The target was a GLPGLI family protein from the Chryseobacterium group.

Target sequence: MKKYLSIFLVFFTSFCFSQTKTVDVKIITQENDTLNTKMIVQVNLFAPTLIYGSSFNEKVKIIGENEKKSKMEASKIKELSFVDLNGKMRHFINKSEDKKSLLERIYDGEVLEWYRNYYSTNLGGGENSNDFLYNKKSNKGIGFIYFTGIPKKKLKEFFKDEPSMVAVIDAGKEAAIFDEGMLSILLKYEELKLKSN

Starting minibinder sequence: MSKEEKKAILEEAKELFSKADMNNLEALKELMYSQAASVAKAVSIAAADYFARKLDIYFSILVGNPDLSDEEKEEIKEEILAIIELFIKKV

Modelled complex:
Amino acid sequence: MKKYLSIFLVFFTSFCFSQTKTVDVKIITQENDTLNTKMIVQVNLFAPTLIYGSSFNEKVKIIGENEKKSKMEASKIKELSFVDLNGKMRHFINKSEDKKSLLERIYDGEVLEWYRNYYSTNLGGGENSNDFLYNKKSNKGIGFIYFTGIPKKKLKEFFKDEPSMVAVIDAGKEAAIFDEGMLSILLKYEELKLKSN
Amino acid sequence: MSKEEKKAILEEAKELFSKADMNNLEALKELMYSQAASVAKAVSIAAADYFARKLDIYFSILVGNPDLSDEEKEEIKEEILAIIELFIKKV
Repeated sequence: MKKYLSIFLVFFTSFCFSQTKTVDVKIITQENDTLNTKMIVQVNLFAPTLIYGSSFNEKVKIIGENEKKSKMEASKIKELSFVDLNGKMRHFINKSEDKKSLLERIYDGEVLEWYRNYYSTNLGGGENSNDFLYNKKSNKGIGFIYFTGIPKKKLKEFFKDEPSMVAVIDAGKEAAIFDEGMLSILLKYEELKLKSN
Repeated sequence: MSKEEKKAILEEAKELFSKADMNNLEALKELMYSQAASVAKAVSIAAADYFARKLDIYFSILVGNPDLSDEEKEEIKEEILAIIELFIKKV
């Protein structure tokens, strides 16, 4: 659907706003009600299957039957999930301190959890993220920014109870393949913790 | 796809962006669209997503700030080239 906007106000931004898509979403509310509906998301201009979490993590735009539109604030949402445009299941949960935004749960293991917070860098154009790794047993966590590569010093301290992790972390990949490198490190730590029980 | 074929894709992307006219936004948009798709063939999904995100940010800056100096526009080009060079090193 195309929306008419004021020509002189929209000229610079209309390009970015034409980059929306609709996905099926499952929402669990703070009252534990389940809503299966459609949400409007923004996608990357140059890779149109890349969904921007910042387009819905504070306020979800819902399209119901008969194209009726509504909004739901993140504060009313406990979690939401959807199959993205590449077929991958994604999970967003209300875990922010102020309860006003959703974080993506990237990894949920027996010991570790990995979250990503998305935020917009400008109107309709791009998004950045910062990440949080949490140990469920110690109730401790670390924050990092994946653009600076794998945070080897922080990870060595965080995983110091398993000395063999030093070599695993040192073998970690550079930032351009960051998620794969991080995941392999986390999985190895999980493996070691489960074996030592 | 062979390591040599992946490197050739990335070297071509580097060549194309090095020659890009940063003042021709329509041509630059087409270049960014084509090279986001081409680079995605040569790198991991995560790296392809990172590249596409950076291109979106950079294009948005150029569109939203038409009075950027030529030097500032060339700095954006240099950022794009640095990302591609990182990919080449990781092939």

All structures and outcomes described here were computed rather than measured, and may not reflect real binding.

Bearing the D49Y/F59V substitutions in helix 3, the binder was predicted to bind far less strongly than the starting design, which served as the baseline. Binder D49 had rested against target L50, and binder F59 against the target loop residues L45 and F46. The variant could not be placed reliably, and the loss could not be assigned to either substitution.

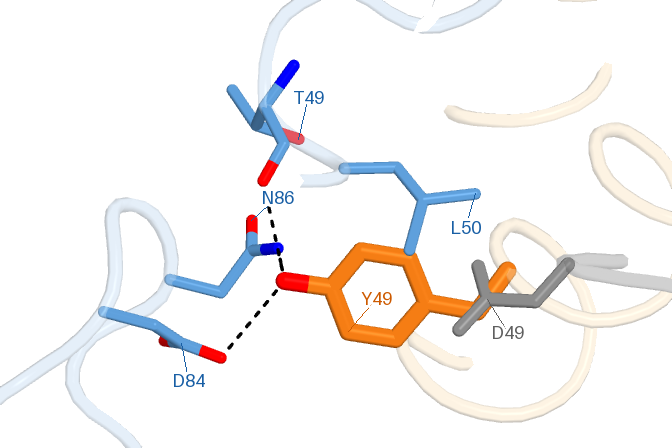
D49Y near target T49, L50, D84 and N86, with the old side chain gray, the new one orange and target residues blue. Dashes in these pictures mark polar contacts in a single prediction; the discussion ignores those that don't recur across predictions.

Edited by S44N, the binder was expected to hold the target far less strongly. Binder S44, in the loop before helix 3, had only grazed target A176 and I177, and the variant had no dependable pose. Such faint contacts did not explain so large a loss.

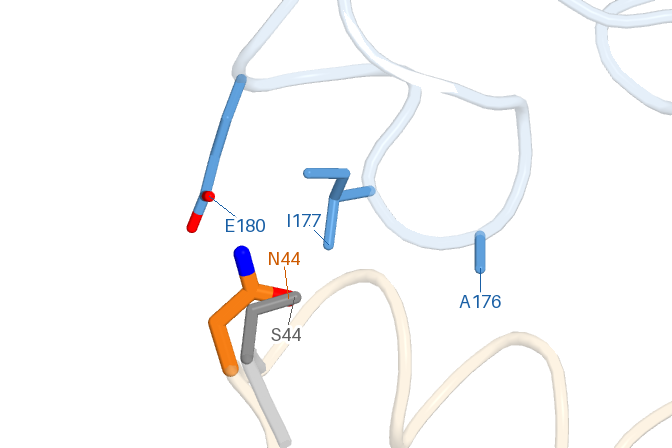
S44N laid onto the baseline pose, beside target A176, I177 and E180.

Predicted binding after D56M deteriorated sharply. Binder D56, in helix 3, had touched target N44 and formed hydrogen bonds with target Y52 and the L45 backbone. Methionine cannot reproduce a carboxylate's hydrogen bonding, which may be why no convincing complex emerged.

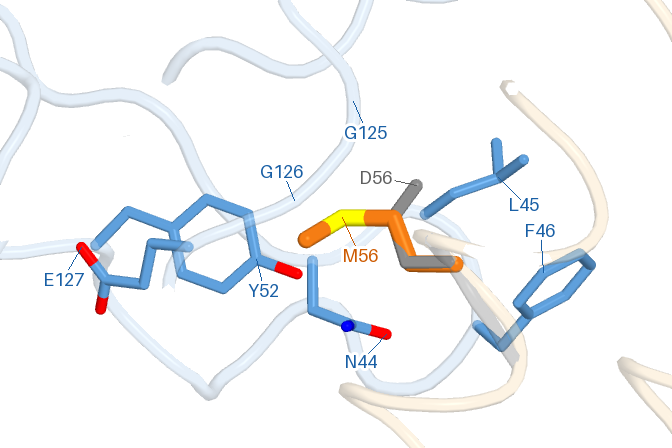
D56M laid onto the baseline pose, among target N44, L45, F46, Y52 and G126.

One would expect the R53E/D56W variant to bind far more weakly than the baseline. Binder R53, also in helix 3, had lain against target L50 and Y52 and formed a salt bridge with target E127. The variant reversed that charge and put a bulky ring in place of the hydrogen-bonding D56. Either change could have hurt, and the new pose was uncertain.

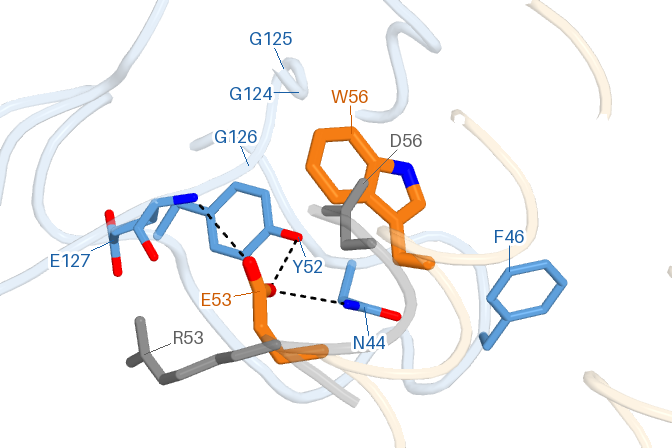
R53E/D56W with target N44, F46, Y52 and G124 to E127.

Once D49L was made, the modelled interaction was severely undermined. Leucine might seem a natural partner for target L50, which binder D49 had touched, yet the variant found no reliable placement. This suggested that the position needed polarity despite its nonpolar neighbour.

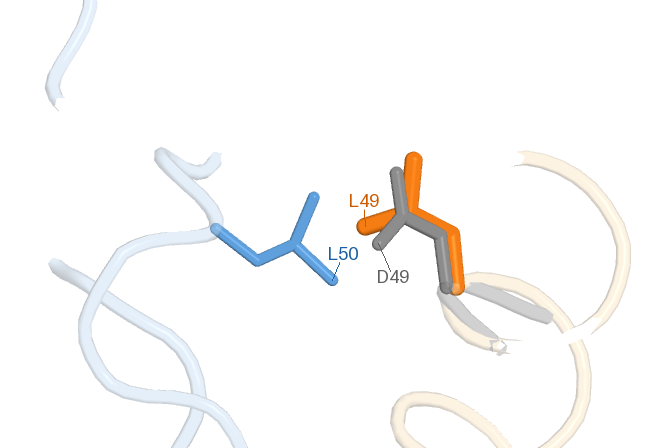
D49L laid onto the baseline pose, next to target L50.

Computed binding after R53E alone moved steeply downward, leaving no trustworthy pose. A negative charge now replaced the arginine that had paired with target E127, so repulsion between the two glutamates was a plausible cause.

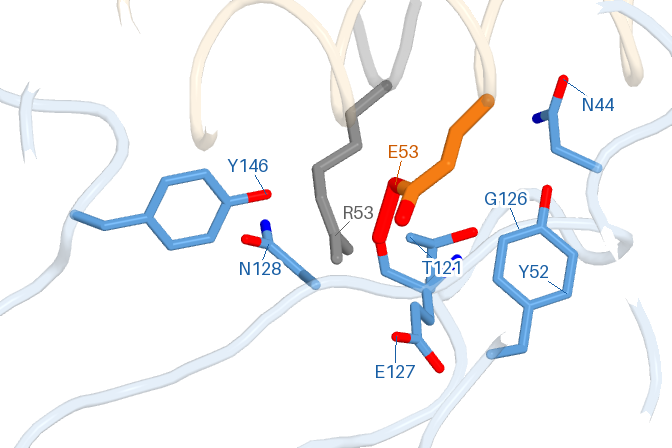
R53E with target N44, Y52, G126, E127 and N128.

With A52L/D56S, the binder was predicted to bind far less strongly and could not be positioned with confidence. Binder A52, in helix 3, had hydrogen-bonded through its backbone to target N44. Leucine may have crowded that close approach, or serine may have been too short to reach the partners of binder D56.

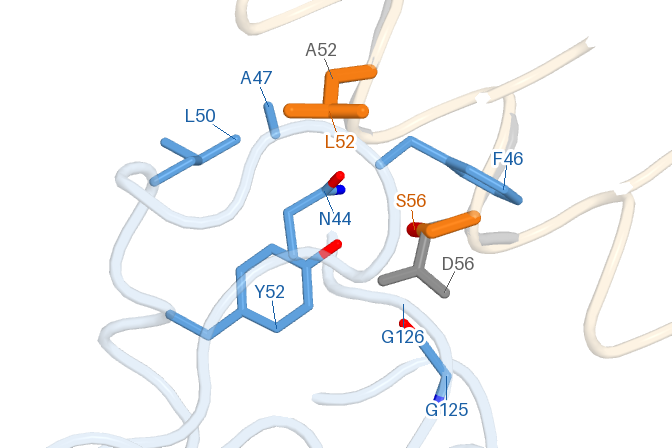
A52L/D56S laid onto the baseline pose, near target N44, F46, A47, L50 and Y52.

Edited by R53N, the binder was expected to bind far more strongly, and this variant became the baseline. Binder N53 gave up arginine's packing and salt bridge for hydrogen bonds to target Y52 and the E127 backbone. The binder shifted, and its D56 gained contact with target F46 and G126, including a hydrogen bond to the G126 backbone. A compact, neutral amide apparently let helix 3 settle against these loops better than the long arginine had.

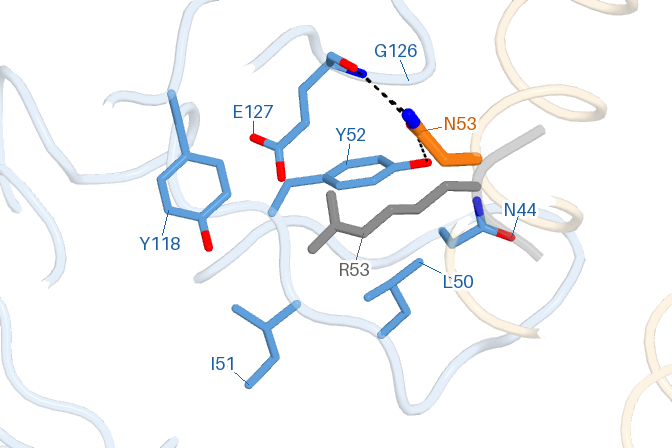
R53N with target N44, L50, Y52, G126 and E127.

Modelled binding after K90N, in helix 4, improved, and the substitution was carried forward. Binder K90 had formed a salt bridge with target E174 and touched A175, whereas N90 kept only the A175 contact. The pose moved, and binder S60 lost contact with target L123. These losses offered no clear explanation for the gain.

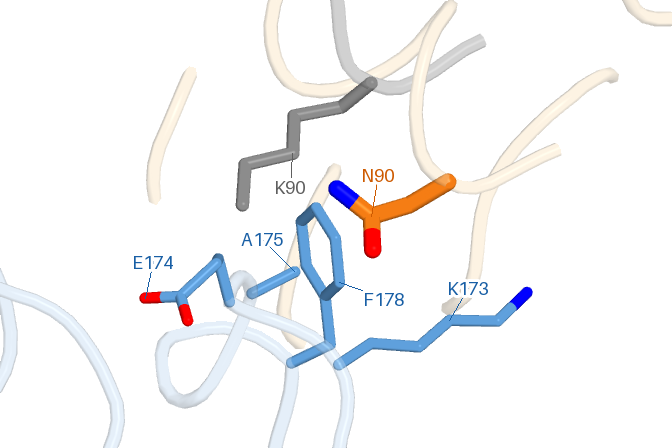
K90N beside target K173, E174, A175 and F178.

One would expect D49L, made on this new baseline, to weaken binding greatly. This time the contacts could be read: binder L49 lay against target L50 just as aspartate had, and binder Y33 in helix 2 gained contact with target L45. Lost packing therefore did not account for the result, which again hinted at a preference for a polar residue at binder position 49.

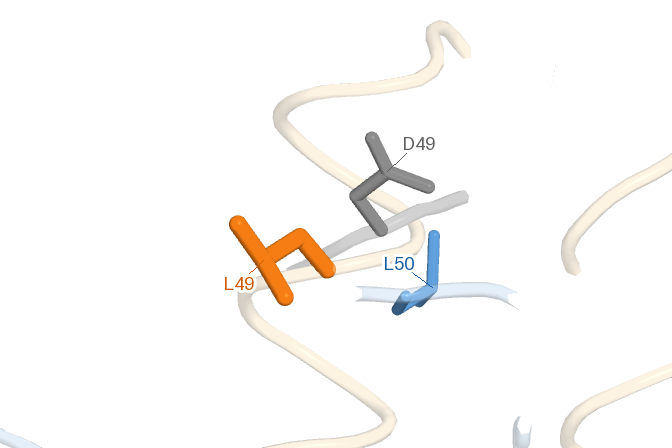
D49L next to target L50.

Once N53S was made, the predicted interaction was badly undermined. Binder N53 had hydrogen-bonded to target Y52 and the E127 backbone, whereas S53 merely brushed these residues and their neighbours. Serine was probably too short to bridge the gap. In the altered pose binder S44 met target F178, evidently without making up the difference.

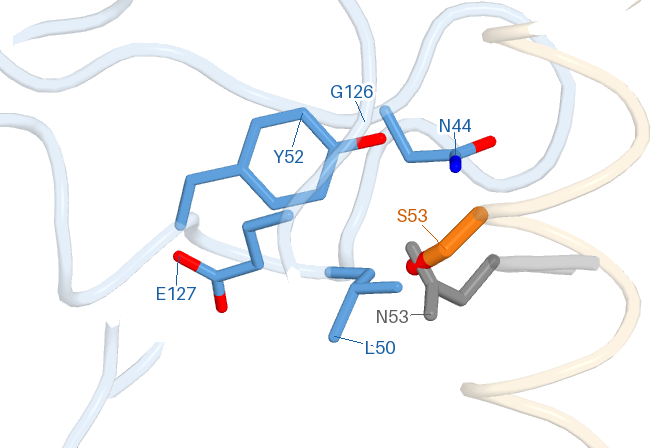
N53S among target N44, L50, Y52, G126 and E127.

Computed binding after A46S/F59Y moved upward, and both substitutions joined the baseline. Binder A46, near the start of helix 3, had rested on target F178 and D179. S46 kept the D179 contact, hydrogen-bonded to that residue's backbone, and bonded to target E180 through both its side chain and its backbone. Binder Y59 covered target L45 and F46 as phenylalanine had. As the pose adjusted, binder K29 reached target F46 and binder S60 regained target L123. The serine's new bonds were an attractive explanation, but neither substitution was tested alone.

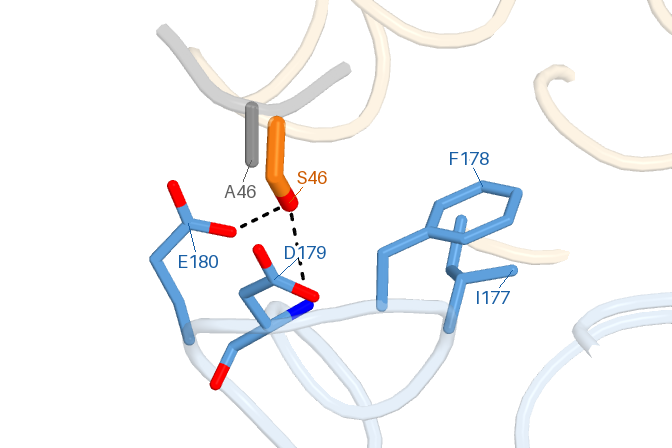
A46S with target I177, F178, D179 and E180.

Bearing D56G, the binder was predicted to bind far less strongly. Binder D56 had linked two target loops, hydrogen-bonding to the L45 and G126 backbones as well as to Y52. Glycine, with no side chain, only skimmed the nearby surface and may also have loosened helix 3. The binder moved, and its S60 parted from target L123.

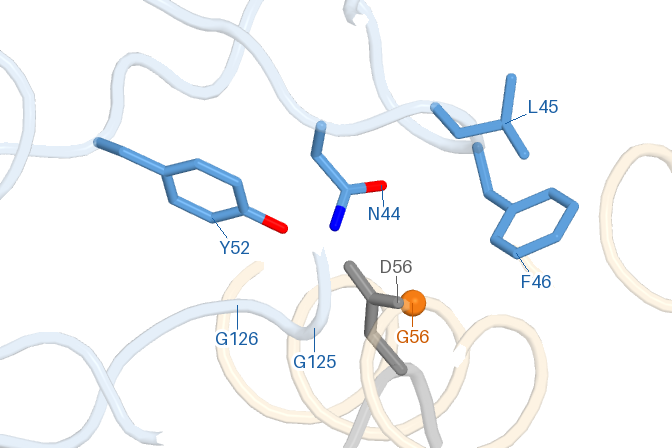
D56G among target N44, L45, F46, Y52, G125 and G126.

Edited by I45E/D49N in helix 3, the binder was expected to bind about as strongly as before, so the baseline was kept. Binder I45 had made a backbone hydrogen bond to target E180, while E45 instead formed a salt bridge with target K88. Binder N49 stayed against target L50. A polar side chain of aspartate's size thus seemed acceptable there, although the two substitutions could have offset each other.

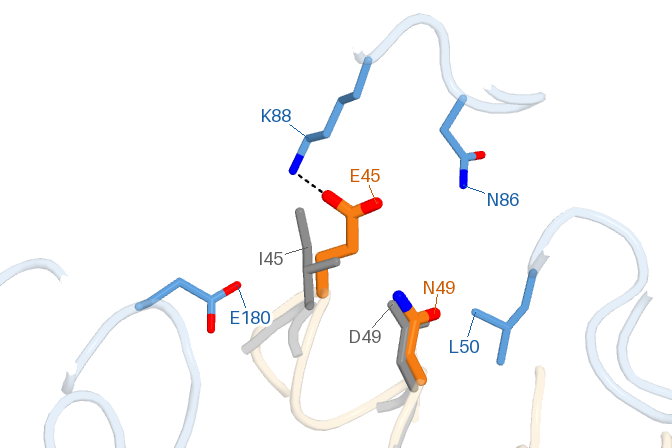
I45E/D49N with target L50, N86, K88 and E180.

Predicted binding after S46H deteriorated greatly. Binder H46 still touched target D179 and hydrogen-bonded to E180, but the bond to the D179 backbone was gone, as was the bond from the binder's own backbone to E180. The ring was probably too large for the close fit that serine allowed.

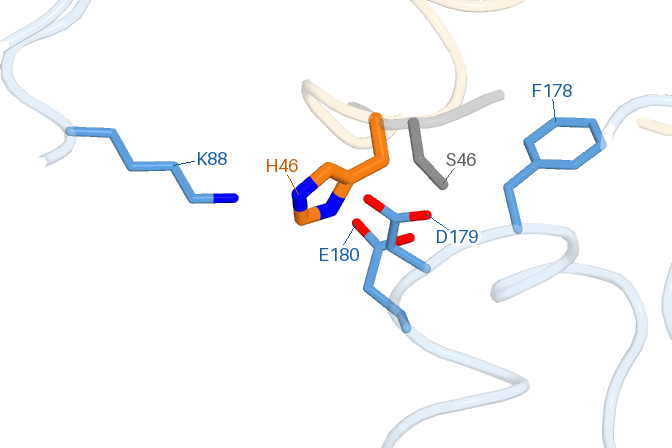
S46H near target K88, F178, D179 and E180.

One would expect the A52E/L86Y variant to bind far more weakly than the baseline. Binder E52 kept the backbone hydrogen bond to target N44 and added contact with target A47. In helix 4, binder L86 had touched target T148, whereas Y86 lay against target A175, I177 and F178 and bonded to the A175 backbone. The pose changed, and binder A36 and D56 both lost target F46. One or both larger side chains may have levered the binder away from that ring.

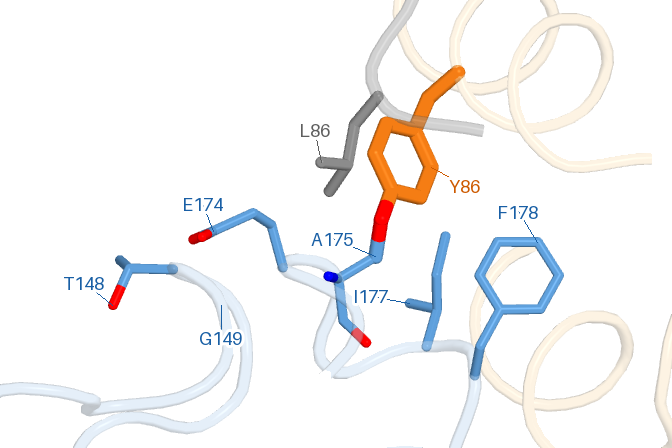
L86Y with target T148, A175, I177 and F178.

Once D56Q was made, the modelled interaction was weakened, though less drastically than with glycine. Binder Q56 preserved the hydrogen bonds to target Y52 and the L45 backbone and added one to N44, while binder N53 regained a bond to target Y52. However, aspartate's hold on target G125 and G126 disappeared, along with the contact between binder S60 and target L123. The longer, neutral amide seemed to serve only one of the two loops that aspartate had joined.

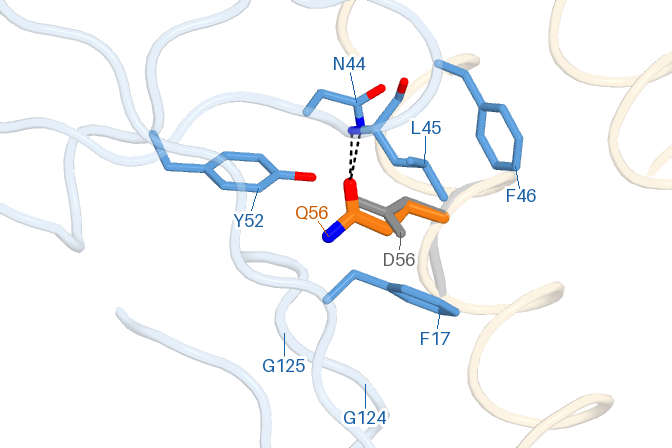
D56Q with the baseline binder laid onto the new pose, near target N44, L45, F46, Y52 and G125.

The best design overall carried A46S/R53N/F59Y/K90N and was predicted to bind far more strongly than the start, with a confidently modelled interface.

Final sequence: MSKEEKKAILEEAKELFSKADMNNLEALKELMYSQAASVAKAVSISAADYFANKLDIYYSILVGNPDLSDEEKEEIKEEILAIIELFIKNV

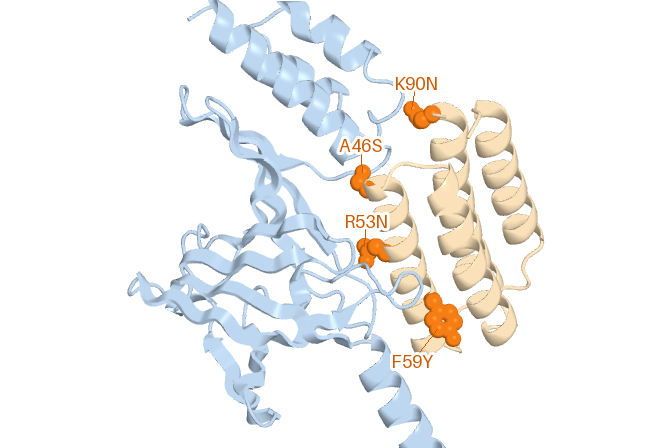
The whole final complex, with the target pale blue, the binder pale orange and the side chains changed by A46S/R53N/F59Y/K90N as orange spheres.

The predictions favored a binder whose helix 3 offered compact polar side chains to the target's loops and their exposed backbone. On the binder, this meant aspartate at 56 to link target L45, Y52 and G126, and asparagine at 53 to reach the target E127 backbone. It also meant a small residue at 46, serine in the best design, beside target D179 and E180, and aspartate or perhaps asparagine at 49.

Around these polar contacts, the favored design enclosed target F46 with binder K29, M32, Y33, A36, L55 and an aromatic residue at 59, and met target F178 with binder A47, Y50 and F87, although most of those positions were never varied. Binder position 44 fared better with serine than asparagine, and 90 with asparagine than lysine. The predictions argued against replacing binder D56, and against leucine at 49, glutamate or serine at 53, histidine at 46, and enlarging 52 and 86 together. Overall, they favored side chains of the right length for close hydrogen bonding over added bulk or salt bridges.